The target is an oxidoreductase from Mucorales.

Target sequence: MTKQIVLITGCSKGGIGYALSQKFAEEGHHVIATTRNVDALEGLEAFGCEKEALDINDPTSINTVVQKIIDRVGRIDVLINNAGAPAVGALMDIDLKVAHQCVNTNVFGTLAMSKAVAAHMAKKGSGKIVNIGSVVGYVSTPWAGIYALSKAAVHSMSDTLRLELKPFGIQVVVVAPGAIKSNFGSAGAKTVNVPEDSLYASVAKFIIARANMSQGAGNTPNEVFARHVVKKITQPVSPRYITYGATSWVFLLFYYLPFFIKDLIFYRKFGLNQLKPKKD

Starting binder sequence: MKNYEDFLRAYGLSSASSIDELADALTDFFFDTPDGQQLSEAGSADLARHLLAEMYRQERERARR

Predicted complex (target, then binder):
Amino acid sequence: MTKQIVLITGCSKGGIGYALSQKFAEEGHHVIATTRNVDALEGLEAFGCEKEALDINDPTSINTVVQKIIDRVGRIDVLINNAGAPAVGALMDIDLKVAHQCVNTNVFGTLAMSKAVAAHMAKKGSGKIVNIGSVVGYVSTPWAGIYALSKAAVHSMSDTLRLELKPFGIQVVVVAPGAIKSNFGSAGAKTVNVPEDSLYASVAKFIIARANMSQGAGNTPNEVFARHVVKKITQPVSPRYITYGATSWVFLLFYYLPFFIKDLIFYRKFGLNQLKPKKD
Amino acid sequence: MKNYEDFLRAYGLSSASSIDELADALTDFFFDTPDGQQLSEAGSADLARHLLAEMYRQERERARR
């Protein structure tokens, strides 16, 4: 593949976006790595990555940064929408401000970035938009309901964008990570709220454990994940969906299984079989 | 673990095992073992095929009663 101009959101050190930025740059591509605070991009300059501050929740930030890149470089060949926010907690306990933040970032921030960049790709008649979803976008789990619904929305939105943008030579690819080692789970743990009067107080340990799943010993290292994904994205025609990482095939299996068996498994895995409802 | 028969052997399961026993074993396998966590496309297709067949078999037996 010829040298590509790659714009990546959510590239803070310790995450998937950082690993993708490094791998694209190692493959000889021109990488523009972005996050809200450029200090979090420390180290990427050693690989030749350009660093930019970008807030995908701010339309002015998006338009300014995208126009700056187009004015200086002339095009964007690949957009990777990786910026995202976690949300952990029972749906009955979740702070709606946290829920709104998660949806705004994961869904509407992704759409806003796609709109800004696709306008330029359409004029050129080529481009690739890569949206980072999740295996929970296929199959929801307890304790991550807001996050899961946001990623299901990303999958659905991406399917529509793939159809609407194809006439303009633009490919749209969903990347659905499984369990990848990252600091994303640490951010989710800070948002966990299990009130004393929660319907789920007796199983609070499972809710807290859900926030820490990104730290599991069997999780796929960021570098391994990035190597797999970059290989698929740099093909002339990429797959519509790239699903990879620990437990990813289990979630794809669950997507096709009847609810009855997957519900039994999820009840056990997430501790609902141990719930002791309060009585009057 | 290569296939469904290896899974059954590893967990002491048979065609006589209940759905609850199967669910307990699948939960442990998928989430608490390296083999389950690293399940391949081929391995998941094999499991899906056998799980669906087992569910059809149980449904037919229930309908005959």

Every structure and binding verdict here is predicted from a modeled interface, not measured.

In round 1, is G36A a gain, a loss or neutral for binding? Prediction: a large gain, and the variant becomes the incumbent, the design to beat.

In the binder's helix 3, G36 grazes target V250, whereas A36 grazes target W249. Binder F31 picks up target V250 and F266, binder F30 trades target I265 for W249, and binder Q37 lets go of target T247. Since alanine itself touches so little, it may act by steadying the helix and reseating its neighbors.

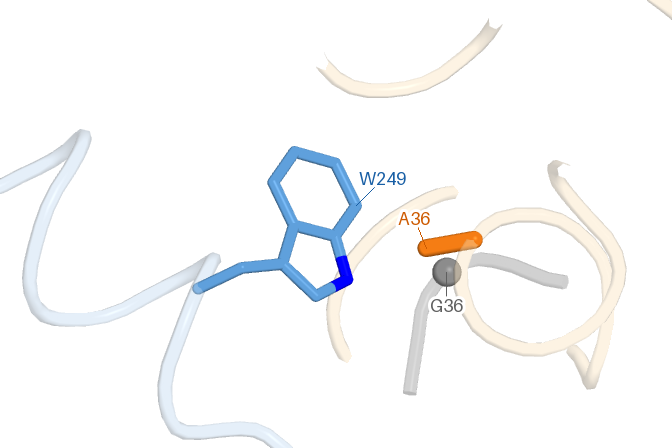
G36A beside target W249, with the old side chain in gray, the new one in orange and target residues in blue. Each close-up shows one of several predicted models, with close polar atoms joined by dashes; the text goes by what most predictions agree on, which may be fewer bonds.

For round 2, could you say whether D32E is likely to hurt the interaction? Prediction: no, it probably stays about the same, and the incumbent keeps D32.

Either acid at this helix 2 position forms a salt bridge with target K269, so the pairing seems to tolerate a longer side chain.

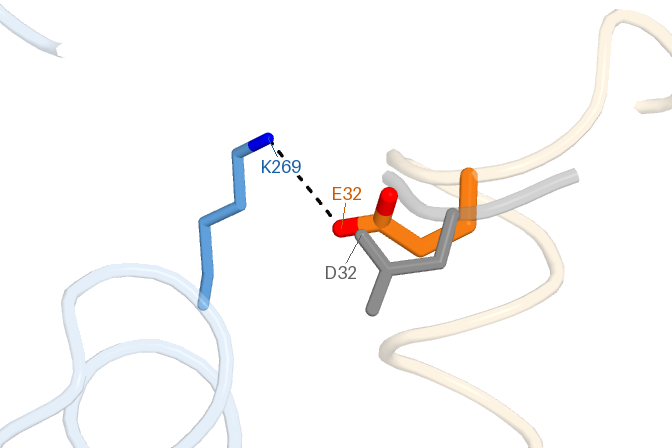
D32E beside target K269.

Does A48W+L52I, in round 3, make this a better binder? Prediction: no, a far worse one, and the pair is dropped.

Both sites lie in helix 4. Binder W48 rests on target L253, which alanine only brushed. Binder L52 lay against target L253, Y256 and L257, while I52 meets L257 and I261. Binder L26 also loses target I261, and binder F31 loses target V250. Tryptophan's bulk or isoleucine's branching may shift the helices, but their effects cannot be separated.

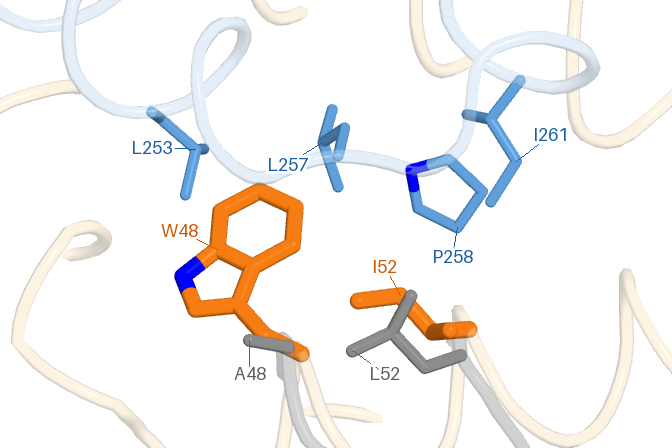
A48W+L52I with target L253, L257, P258 and I261, the old binder laid onto the new pose.

In round 4, does A48I+M55L strengthen or weaken the complex? Prediction: it weakens it greatly, so the incumbent stands.

In helix 4, binder A48 skims target L253, and the flexible binder M55 fits against target L257, P258 and I261. The variant cannot be placed reliably, so its contacts are unknown. Either branched replacement could be the wrong shape for this nonpolar patch.

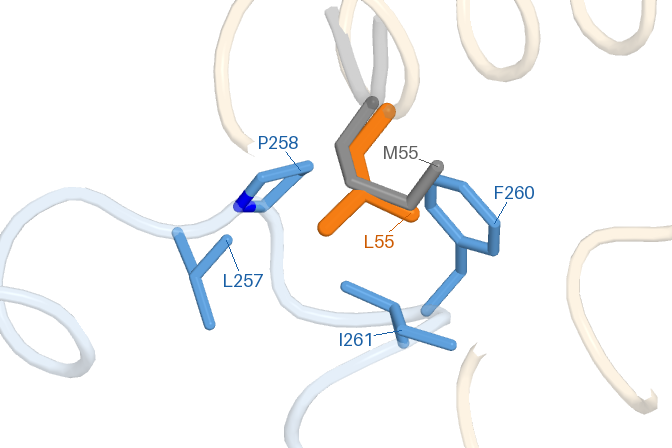
M55L with target L257, P258, F260 and I261, the variant laid onto the earlier design's pose.

Is R62L, in round 5, likely to strengthen binding? Prediction: no, it probably weakens it a great deal, and R62 stays.

This helix 4 arginine lies against the ring of target F260. Leucine might seem a natural partner for phenylalanine, yet the variant has no dependable placement, leaving no contacts to explain the loss.

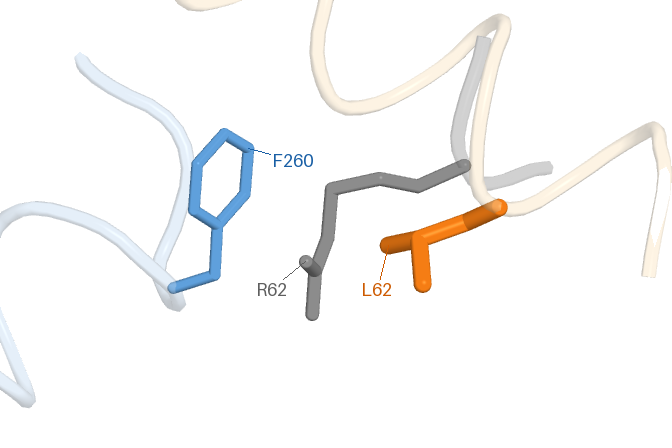
R62L beside target F260.

How would you label F31K in round 6: gain, loss or neutral? Prediction: a large loss, and the mutation is set aside.

From helix 2, binder F31 touches target V250, F254, I265, F266 and K269. With lysine, the binder's position becomes uncertain. A plausible cause is that a positive charge replaces a ring in a mostly oily site, close to the target's own lysine.

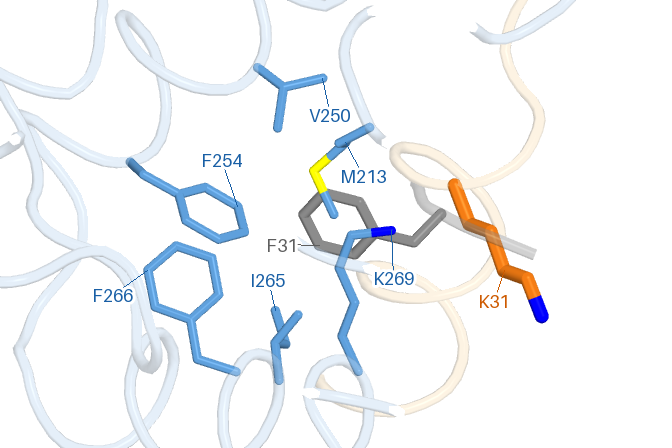
F31K among target M213, V250, F254, I265, F266 and K269.

In round 7, would you expect L47F to hurt the interaction? Prediction: no, it should help, and F47 joins the incumbent.

Leucine and phenylalanine at this helix 4 position both make only glancing contact with target W249 and L253. A broader ring could suit that nonpolar surface, but the contacts do not explain the gain.

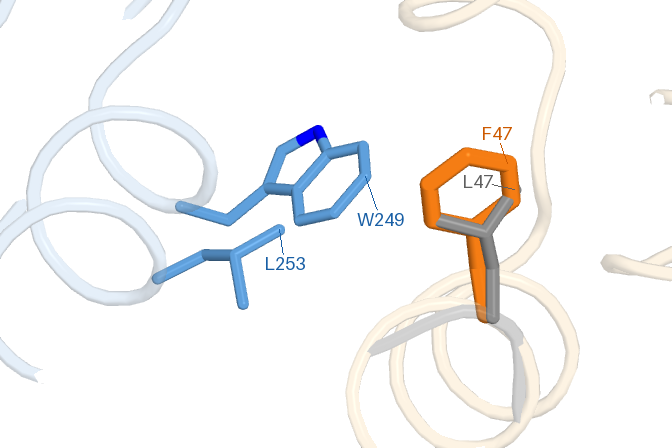
L47F beside target W249 and L253.

Does L22W+S44Q make a better binder in round 8? Prediction: yes, it does, and both mutations are carried forward.

In helix 2, binder L22 has no lasting target contact, while W22 just reaches target I261. In helix 4, binder Q44 leans on target W249 as serine did. Binder F47 now settles onto target L253, although binder I19, D24 and F30 lose packing against target I261, R268 and W249, respectively. The larger side chains may adjust the overall fit, but neither can take the credit alone.

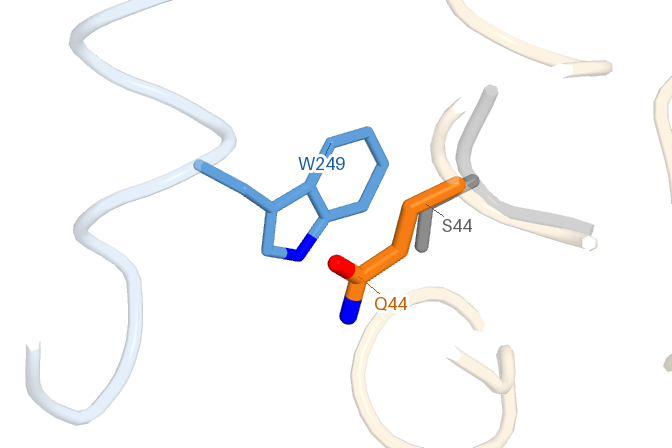
S44Q beside target W249.

Does L39F, in round 9, strengthen or weaken the complex? Prediction: it does neither, so the incumbent is unchanged.

Binder L39 sits in a loop against target W249, and phenylalanine holds no steady contact there. This suggests that the loop contact is dispensable, perhaps because binder Q44 and F47 also meet that tryptophan.

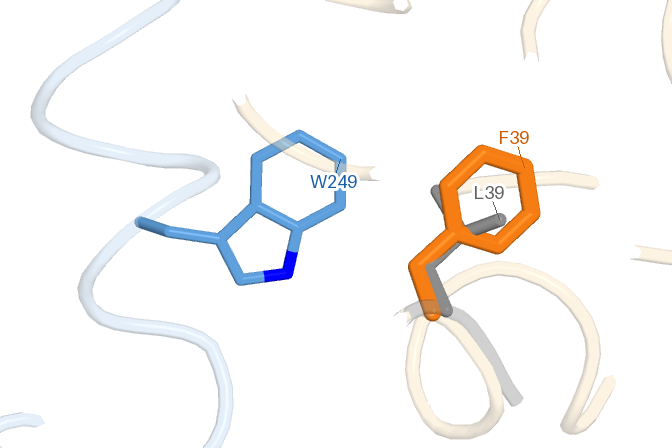
L39F beside target W249.

In round 10, is A23W+A48L likely to strengthen binding? Prediction: no, it probably weakens it severely, and both alanines stay.

Binder A23 in helix 2 tucks against target L264 and R268, and binder A48 in helix 4 lies near target L253. No trustworthy arrangement emerges for the variant. Crowding is a reasonable guess, since small side chains let helices approach closely, but either mutation could be responsible.

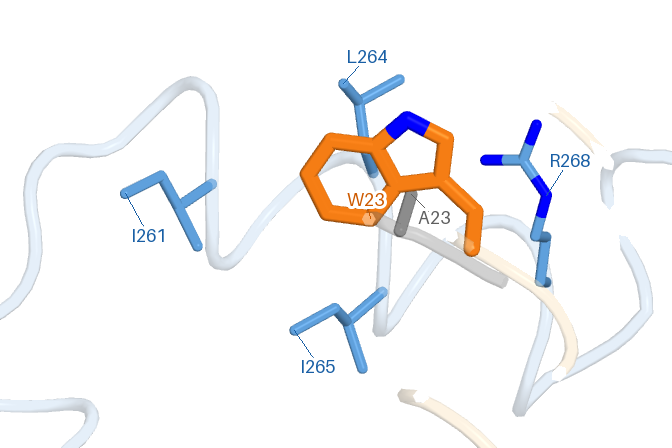
A23W with target I261, L264, I265 and R268.

Is E59D, in round 11, a gain, a loss or neutral? Prediction: neutral, and the incumbent retains E59.

In helix 4, glutamate touches target F260. The shorter aspartate keeps that contact and adds target P258, while binder Y56 gains target Y256. Extra contacts need not improve predicted binding.

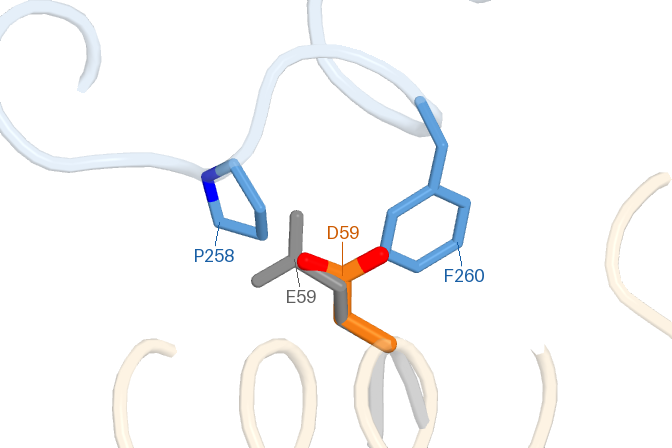
E59D beside target P258 and F260.

For round 12, could you tell whether F31N+E59R is likely to hurt the interaction? Prediction: yes, it likely does, and the pair is discarded.

Binder R59 still meets target F260. Binder N31, however, exchanges the ring's broad nonpolar packing for a hydrogen bond to target K269, and binder D32 loses its salt bridge to that lysine. Together with F31K, this points to the missing ring as the likelier cause, though the charge reversal at 59 may contribute.

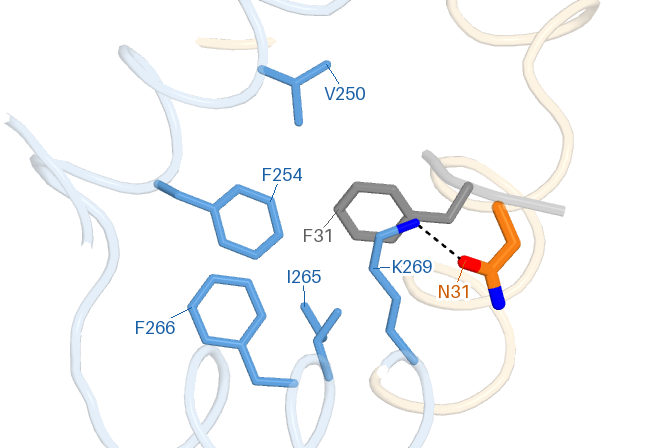
F31N among target V250, F254, I265, F266 and K269.

Does D24E+T27K make this a better binder in round 13? Prediction: no, it is much the same, and neither mutation is kept.

Along helix 2, binder E24 preserves aspartate's salt bridge to target R268. Binder K27 lies against target R268 and K269 as threonine did, while binder A23 loses touch with R268. Lysine may be tolerated near these like charges because its flexible chain can turn the charged tip away.

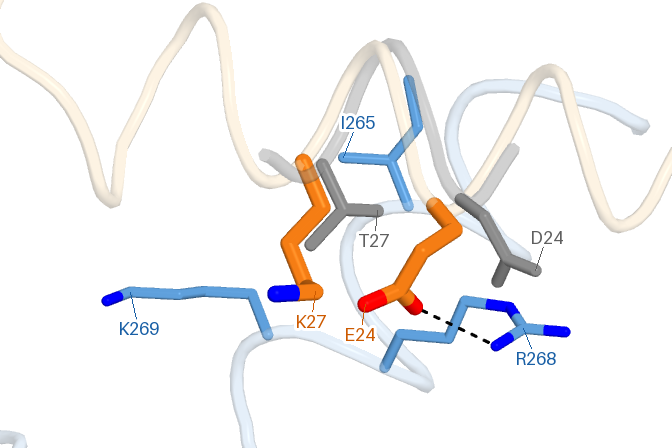
D24E+T27K with target I265, R268 and K269.

In round 14, does R62K strengthen or weaken the complex? Prediction: it does neither, and the incumbent holds.

Lysine only skims target F260, where arginine made fuller contact. Set beside R62L, this suggests that a long, charged side chain at this helix 4 position matters more than close packing on the ring.

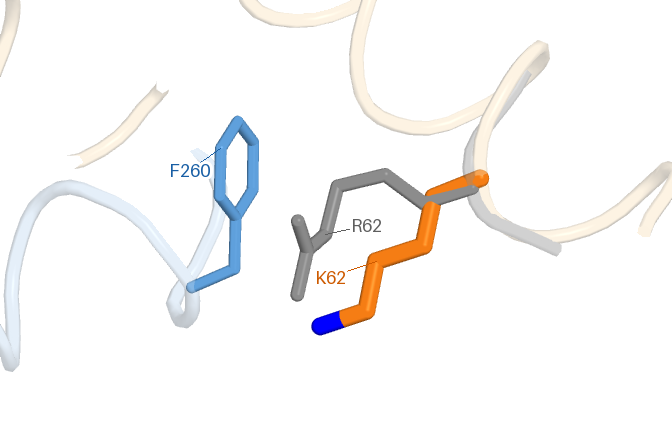
R62K beside target F260.

Is L26V, in round 15, likely to strengthen binding? Prediction: no, it probably weakens it, so L26 stays.

From helix 2, leucine spans target I261 and I265, but valine reaches only I265. Binder D32 loses its salt bridge with target K269, and binder F47 slips off target L253. New contacts from binder F30 and Y56 apparently do not compensate. Valine is probably too short to cover both isoleucines.

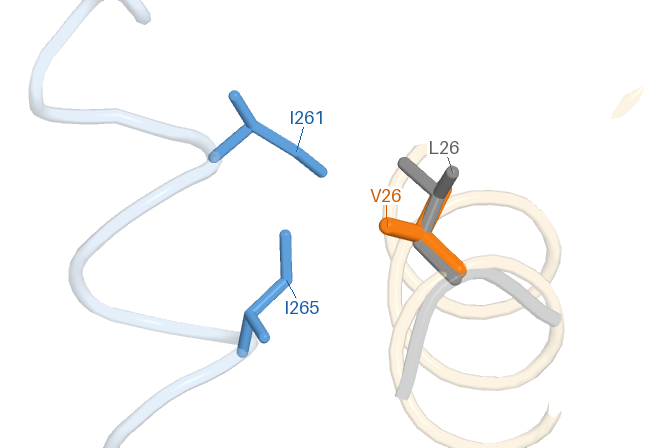
L26V beside target I261 and I265.

The best design overall carries L22W+G36A+S44Q+L47F and is predicted to bind far better than the starting one, with a confidently modeled interface.

Its sequence: MKNYEDFLRAYGLSSASSIDEWADALTDFFFDTPDAQQLSEAGQADFARHLLAEMYRQERERARR

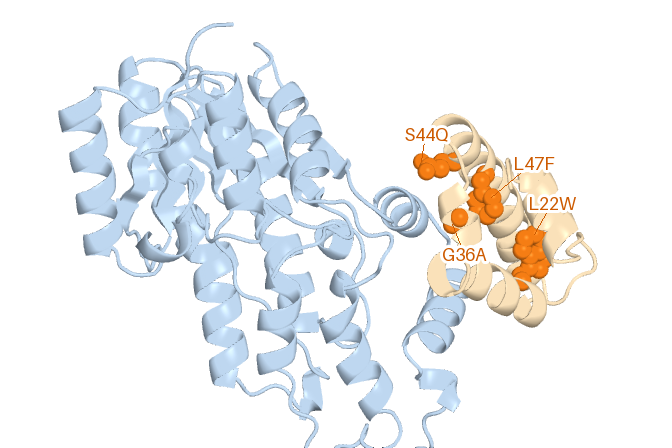
The whole final complex, with the target in pale blue, the binder in pale orange and the side chains that differ from the start as orange spheres.

For this target, the predictions favor a binder that covers a largely nonpolar surface with helices 2 and 4. Helix 2 supplies the rings of F30 and F31 around target V250 and F254, and L26 across target I261 and I265. Its acids D20, D24 and D32 pair with target R268 and K269, and glutamate appears acceptable at 24 and 32. Helix 4 sets Q44 and F47 against target W249, and the nonpolar L51, L52 and M55 around target L257. Near target F260, binder position 59 accepts either acid, and 62 accepts arginine or lysine.

The predictions also favor alanine over glycine at binder position 36, phenylalanine over leucine at 47, and W22 with Q44 as a pair. They argue against a polar or charged residue at 31, a shorter one at 26, and leucine at 62. Keeping binder A48 small is prudent too, although every unfavorable enlargement there came with a second mutation, at A23, L52 or M55.